# Reshaping a nanobody against a bacterial RCK domain

The target is a bacterial RCK C-terminal domain-containing protein.

Target sequence: MKPAVVDFIEFATRSGNLELQMEEIKVKGTSHIVDRSLDECGIRKEMGIIIVAIKRESGEMKFNPTSTSIIKQGDTLVAMGETKQLQALEDLVGV

Starting nanobody, numbered sequentially along the chain: QVQLVETGGGLVQAGGSLRLSCVASGGGYEIRFVGWFRQAPGKERDFVAGIVVSGDITYYQDSVKGRFTISRDNAKNTVYLQMNSLKPEDTAVYYCKALWRSILNRSDALSVWGRGTLVTVSS

In silico complex, binder last:
């Protein structure tokens, strides 16, 4: 029996039918998502995006943030998903 | 140049309904996100509802879920906020805010606020 981790790695590393991307998206203080949780923003449920980490402005890296993690001004969201999903996240975050 | 104009505000009794419109204009740019915000006297501007154009993904502040619905016209120039079962606490100036991106260069983006429309809910 092969572990699902092996299947995912093979899936993610193939050139082929899935275009999985990883992007950094900076949250500026003008963004309306500042002081809101990942859940309140609909990032996981509505967009289907995996937030791998939140890098605080201080440089602290919070890996595998929970749904209740609060987005702060100056955060960088490390996100993984398909190109269209990541573009939607960029649009949600704003400028 | 991009512009947003809110309309549809007014005076309504508690339990009533209003529909706000946010009409957008701007050549060479397209709307990617629209949010409705409200500001009651003496309070900070609060998020109410938003729509991400890609996928028509909507989300709402908890206090308005089930009462308010955000939608957009297929023509992409107007976003609506349907407000039902209105309460006196919904009294505020309502603003729309939109993220615009250049059709030719997604990195060329800006956010603008509308001028606001007053909603008064009497008891």

Nothing here is measured in a lab: structures and binding outcomes alike are computer predictions.

## Round 1

Should the binder hold the target less well with Y to V at position 59, L to R at 99, R to I at 101 and A to V at 109? Yes, it is predicted to bind worse, so the starting design remains the incumbent, our best so far.

The binder's Y59 hydrogen-bonds to target H32, and its R101 forms a salt bridge with target D91. Neither replacement can make those bonds, a plausible cost, though the variant cannot be placed reliably.

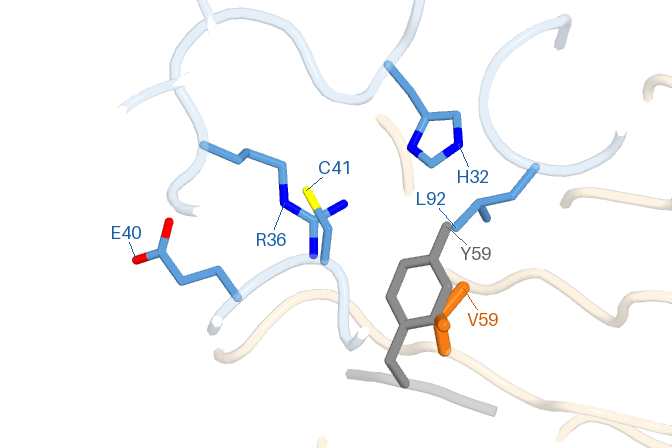
Y to V at position 59 near target H32 and L92, with the old side chain gray, the new one orange and target residues blue. In every panel, a dashed line is a polar contact in that particular model; the text follows the consensus of the predictions, so the two can differ.

## Round 2

Do F to L at position 33 and L to H at 99 improve binding, or are they a liability? They are a large predicted liability.

Binder F33 rests against target H32 and L92, and binder L99 against target D91, G94 and V95. Shrinking one and making the other polar may loosen both patches, but the new contacts are uncertain.

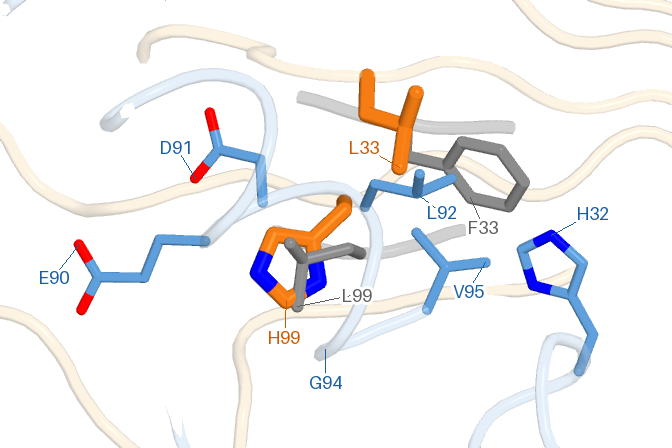
F to L at 33 and L to H at 99, with target H32, D91 and V95.

## Round 3

Do S to R at position 54 and L to F at 99 make the binder stickier? No, it is modelled as far less sticky.

Binder S54 only grazes target K84 and A88. Both replacements add bulk, so crowding is possible, but no dependable structure confirms it.

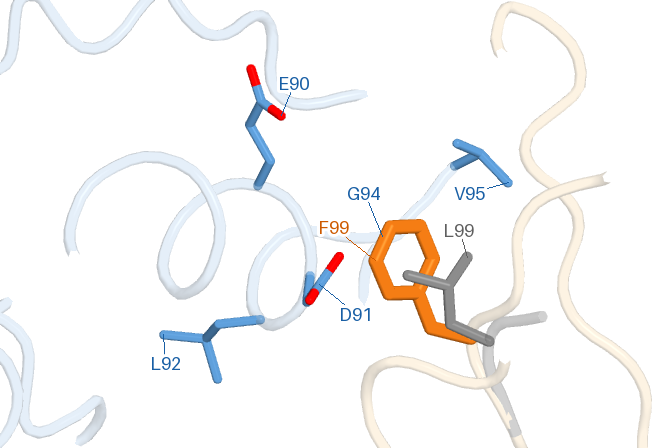
L to F at 99, overlaid on the incumbent's pose, near target D91, G94 and V95.

## Round 4

What is the verdict on K to L at position 97 and L to D at 110: tighter, looser or the same? Much looser, by prediction.

The original residues merely brush target T30 and V95, respectively, and the variant has no settled placement. The contacts do not explain this drop.

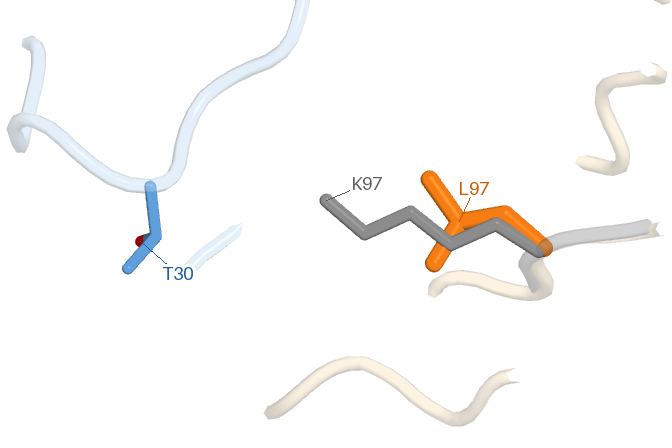
K to L at 97, overlaid on the incumbent's pose, beside target T30.

## Round 5

Are R to V at position 32 and F to T at 33 likely to strengthen binding? No, they are expected to weaken it greatly.

The binder gives up R32's salt bridge to target D91 and the ring lying against target H32 and L92. Either could matter, and the resulting arrangement is unclear.

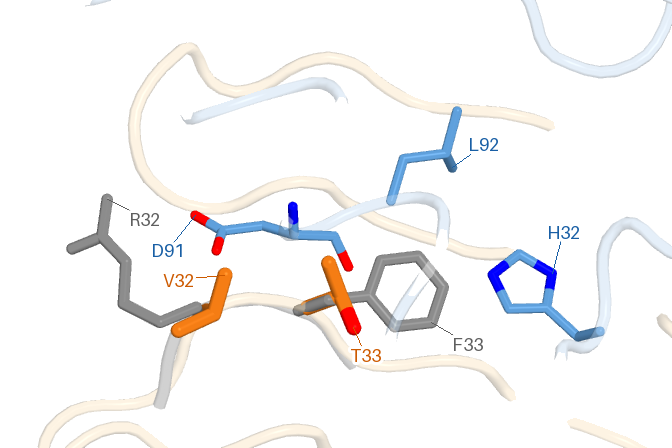
R to V at 32 and F to T at 33, overlaid on the incumbent's pose, with target H32, D91 and L92.

## Round 6

Should L to Q at position 99 and R to N at 106 make binding worse? Yes, far worse in the prediction.

Binder R106 pairs with the acidic target residues E90 and D91. Asparagine lacks that charge and glutamine is more polar than leucine, although no trustworthy structure shows the consequences.

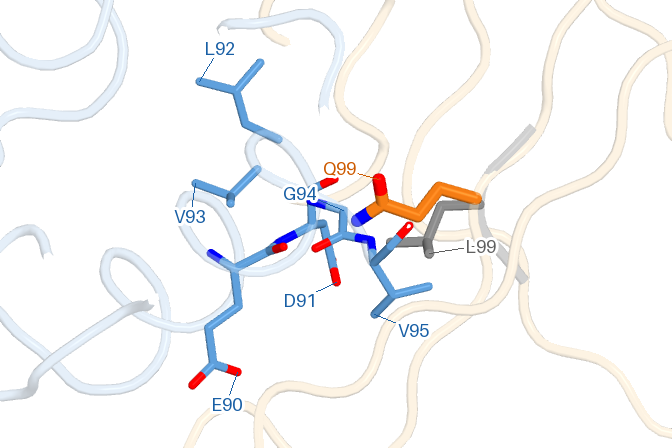
L to Q at 99, overlaid on the incumbent's pose, near target D91 and V95.

## Round 7

Do S to T at position 54, Y to F at 59, L to W at 99 and A to S at 109 help or hurt? They badly hurt predicted binding.

Phenylalanine lacks the hydroxyl of binder Y59, a hydrogen-bond partner of target H32, and tryptophan may be too large beside target V95. With the variant's position unresolved, both remain guesses.

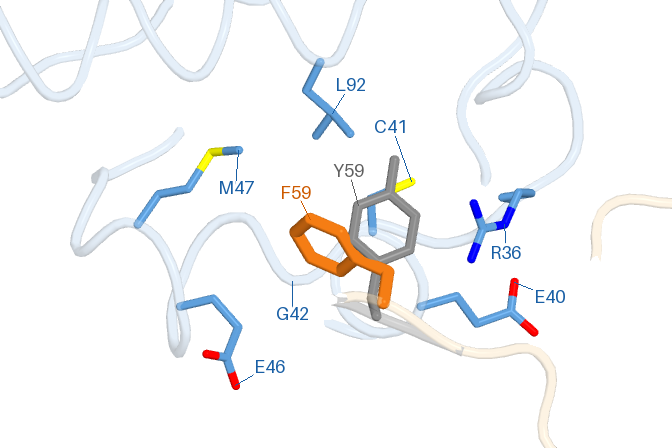
Y to F at 59, overlaid on the incumbent's pose, near target C41, M47 and L92.

## Round 8

Is the binder stickier with I to L at position 57 and R to P at 106? No, it is predicted to be much less sticky.

Binder I57 touches target E46 and M47, and leucine is a mild substitute. Proline cannot keep the salt bridges to target E90 and D91, making it the likelier culprit, though the new interface is undetermined.

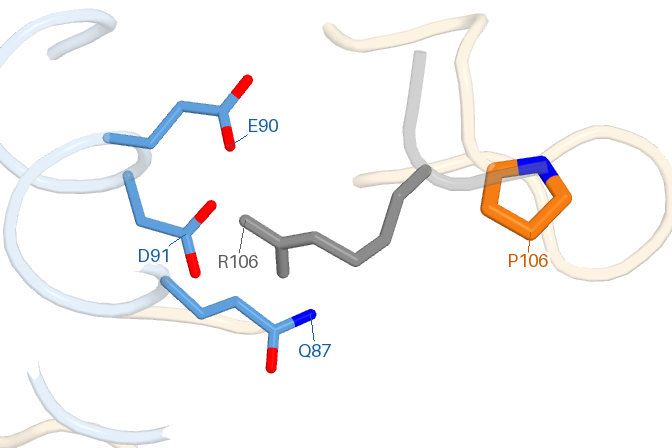
R to P at 106, with target Q87, E90 and D91.

## Round 9

Tighter, looser or the same with G to Y at position 55 and I to Y at 57? Tighter, by prediction, and this variant becomes the incumbent.

Where glycine had no lasting contact, binder Y55 meets target M47, K84, Q85 and A88 and hydrogen-bonds to M47's backbone. Binder Y57 still touches target E46 and M47, adding bonds to the backbone of C41 and G42. Tyrosine's combination of broad ring and hydroxyl plausibly suits this partly greasy, partly polar surface.

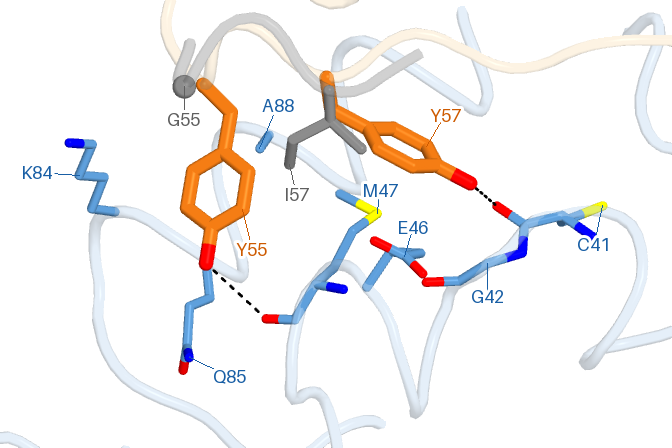
G to Y at 55 and I to Y at 57, with target C41, G42, M47 and A88.

## Round 10

Are V to L at position 52 and L to R at 99 likely to strengthen binding? Yes, modelled binding improves, and both carry forward.

Binder L52 keeps target L92 and trades A88 for M47. Binder R99 retains contact with target D91 and V95 and adds a salt bridge to D91. Binder F33 and F37 also reach target V95, while binder Y55 loses its backbone bond. The same arginine appeared in round 1's loser, so its company evidently matters.

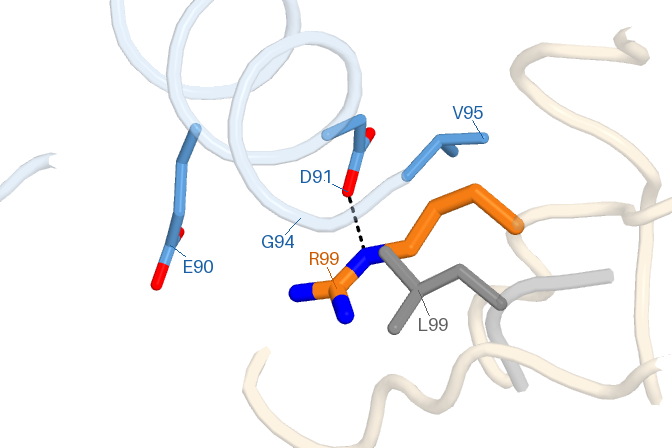
L to R at 99, beside target D91 and V95.

## Round 11

Should Y to L at position 57 and R to P at 106 bind worse than the incumbent? No, the pair is predicted to bind better, and both stay.

Binder L57 sits against target E46 and M47, giving up tyrosine's backbone bond, by now to target E40. Binder Y59 switches its hydrogen bond from target H32 to the C41 backbone, and binder R101 gains one to target Q87's backbone. Unlike in round 8, binder R106 has no salt bridges left to lose, which may explain why proline is tolerated.

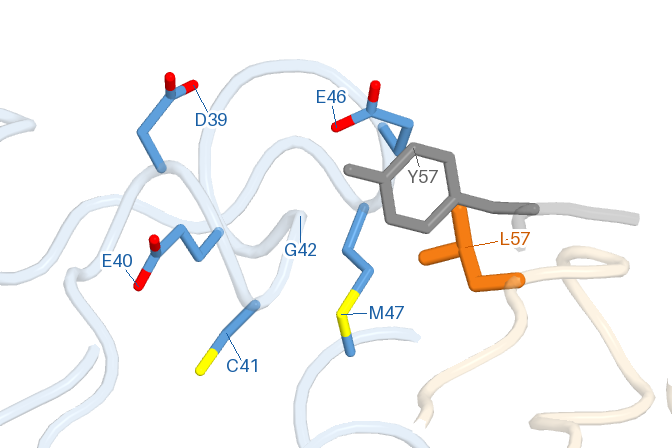
Y to L at 57, with target E40, E46 and M47.

## Round 12

Are Y to L at position 55, L to I at 57, R to L at 99 and L to G at 104 an improvement or a liability? A serious liability, as computed.

Binder position 55 loses target E46, positions 52 and 57 lose target M47, and position 99 loses its salt bridge to target D91. Position 104 has no stable contact either way, so the damage probably comes from the others.

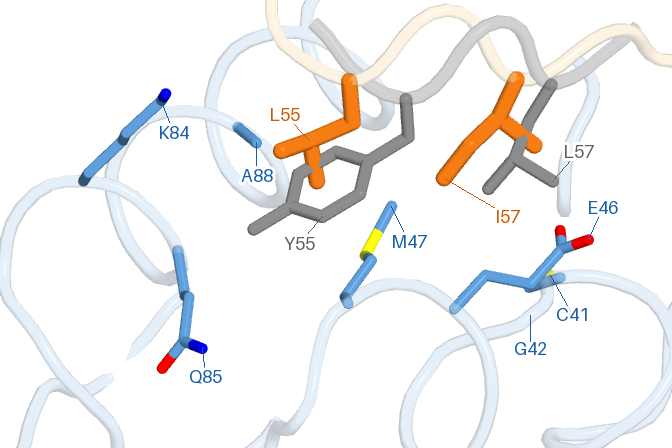
Y to L at 55 and L to I at 57, with target E46, M47 and A88.

## Round 13

Do Y to G at position 55 and S to G at 107 make the binder stickier? No, its predicted grip is far weaker.

Glycine at 55 abandons target E46, M47 and A88, and binder L52 comes away from target M47 and L92. Position 107 just skims target Q87 before and after, suggesting the missing ring matters more.

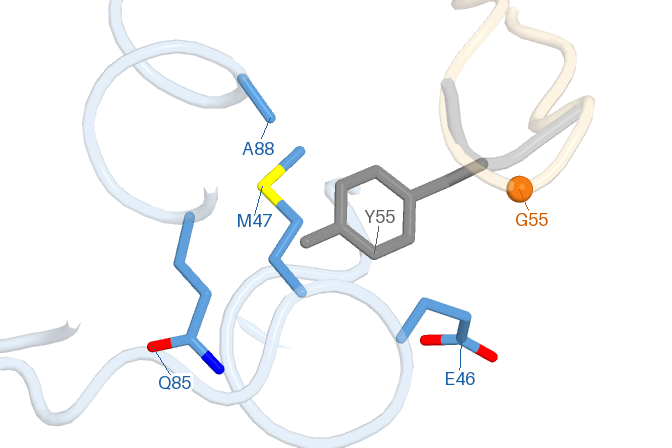
Y to G at 55, with target E46, M47 and A88.

## Round 14

What is the verdict on D to G at position 56 and S to V at 111? Predicted binding is about the same, so the incumbent stays.

Binder position 56 has no steady partner in either form, and 111 only brushes target G94, consistent with a neutral result.

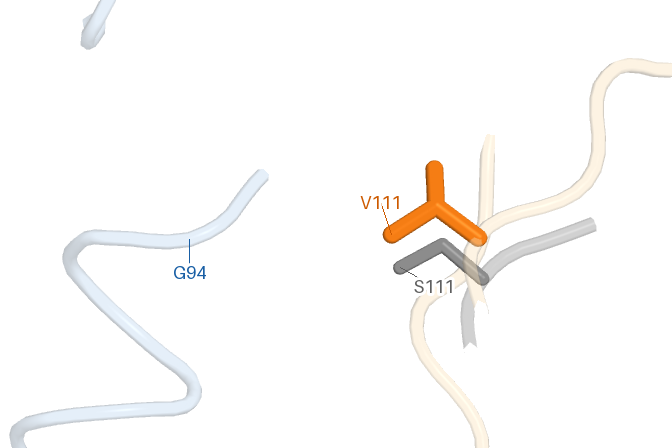
S to V at 111, beside target G94.

## Round 15

Are R to I at position 32, F to S at 33, L to Y at 57 and S to T at 107 likely to strengthen binding? No, expect it to weaken sharply.

As in round 5, the binder loses a charge facing target D91 and a ring facing target H32, and no reliable arrangement emerges. Tyrosine at 57 featured in earlier incumbents, so suspicion falls mainly on 32 and 33.

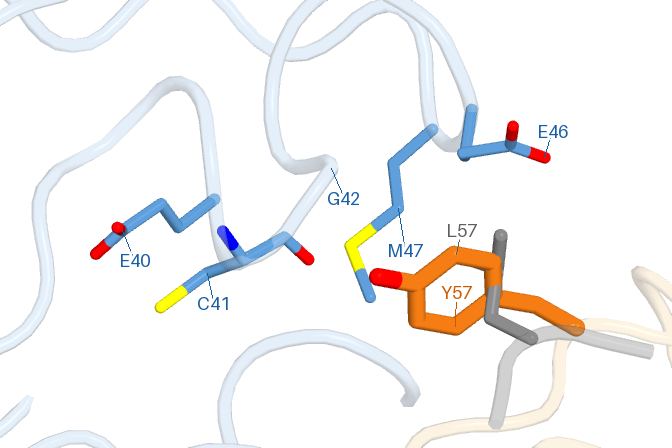
L to Y at 57, near target E40, E46 and M47.

## Round 16

Do F to W at position 33, V to L at 53, S to R at 107 and S to V at 111 help or hurt? They improve predicted binding, and all four join the incumbent.

Binder W33 gives up target L92 but stays against H32 and V95, adding a hydrogen bond to H32 that phenylalanine's ring cannot make. The other three hardly engage the target, so tryptophan is a plausible contributor, though untested alone.

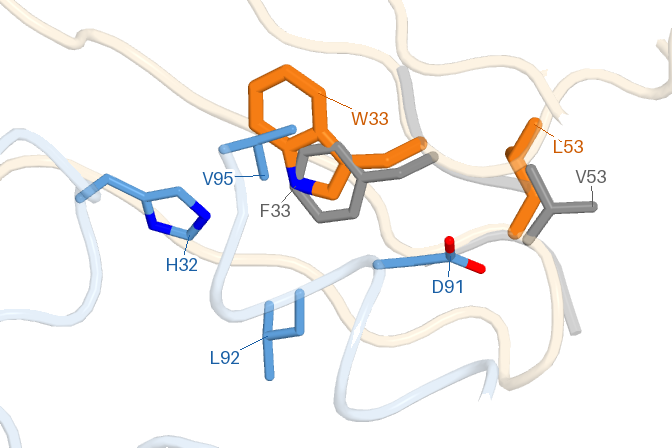
F to W at 33 and V to L at 53, with target H32, L92 and V95.

## Round 17

Should Y to F at position 55 and Y to V at 59 make binding worse? Yes, the prediction is far worse.

Binder F55 keeps target M47 and A88 but loses E46. Binder V59 touches target R36 instead of H32, C41 and L92, and the bond to C41's backbone disappears. So does binder W33's hydrogen bond, suggesting the disruption spreads.

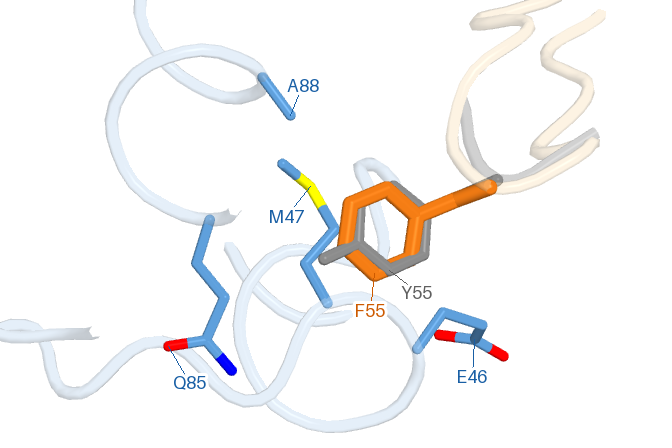
Y to F at 55, with target E46, M47 and A88.

## Round 18

Is the binder stickier with Y to W at position 55 and L to F at 57? No, it is modelled as much less sticky.

Binder W55 exchanges target E46 and A88 for Q85, while binder F57 leaves target M47 for C41 and G42. Binder W33 loses its hydrogen bond and binder L52 loses target L92, so the larger side chains may unsettle their neighbours.

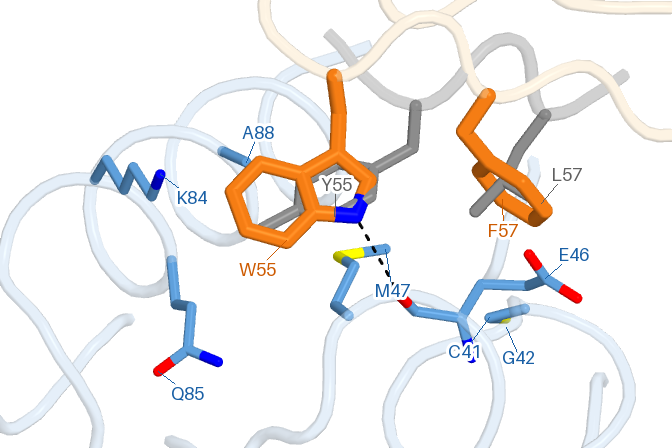
Y to W at 55 and L to F at 57, with target C41, E46, M47 and Q85.

## What this target wants

The best design comes from round 16 and is predicted to bind far better than the start, with a confidently modelled interface.

Final sequence: QVQLVETGGGLVQAGGSLRLSCVASGGGYEIRWVGWFRQAPGKERDFVAGILLSYDLTYYQDSVKGRFTISRDNAKNTVYLQMNSLKPEDTAVYYCKARWRSILNPRDALVVWGRGTLVTVSS

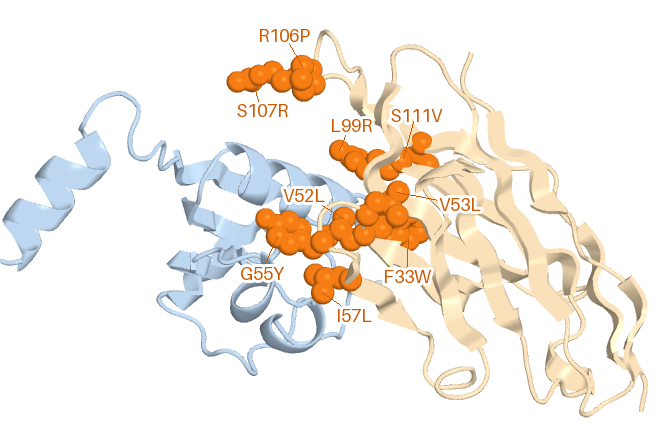
The final complex, target pale blue and binder pale orange, with side chains that differ from the start as orange spheres.

Every round combines changes, so preferences at single positions are inferences. The predictions favor positive charge against target E90 and D91: binder R32, R99 and R101 all form salt bridges with D91, and R101 also pairs with E90. Beside target H32, they favor aromatic residues that can hydrogen-bond, namely binder W33 and Y59. Around target M47, they favor tyrosine at binder position 55, flanked by leucines at 52 and 57.

They disfavor designs that strip the charge from binder position 32, shrink 33, or replace tyrosine at 55 or 59, even with another aromatic. Extra bulk is no shortcut either: variants with a ring at 99, or with W55 and F57 together, are all predicted to bind much worse.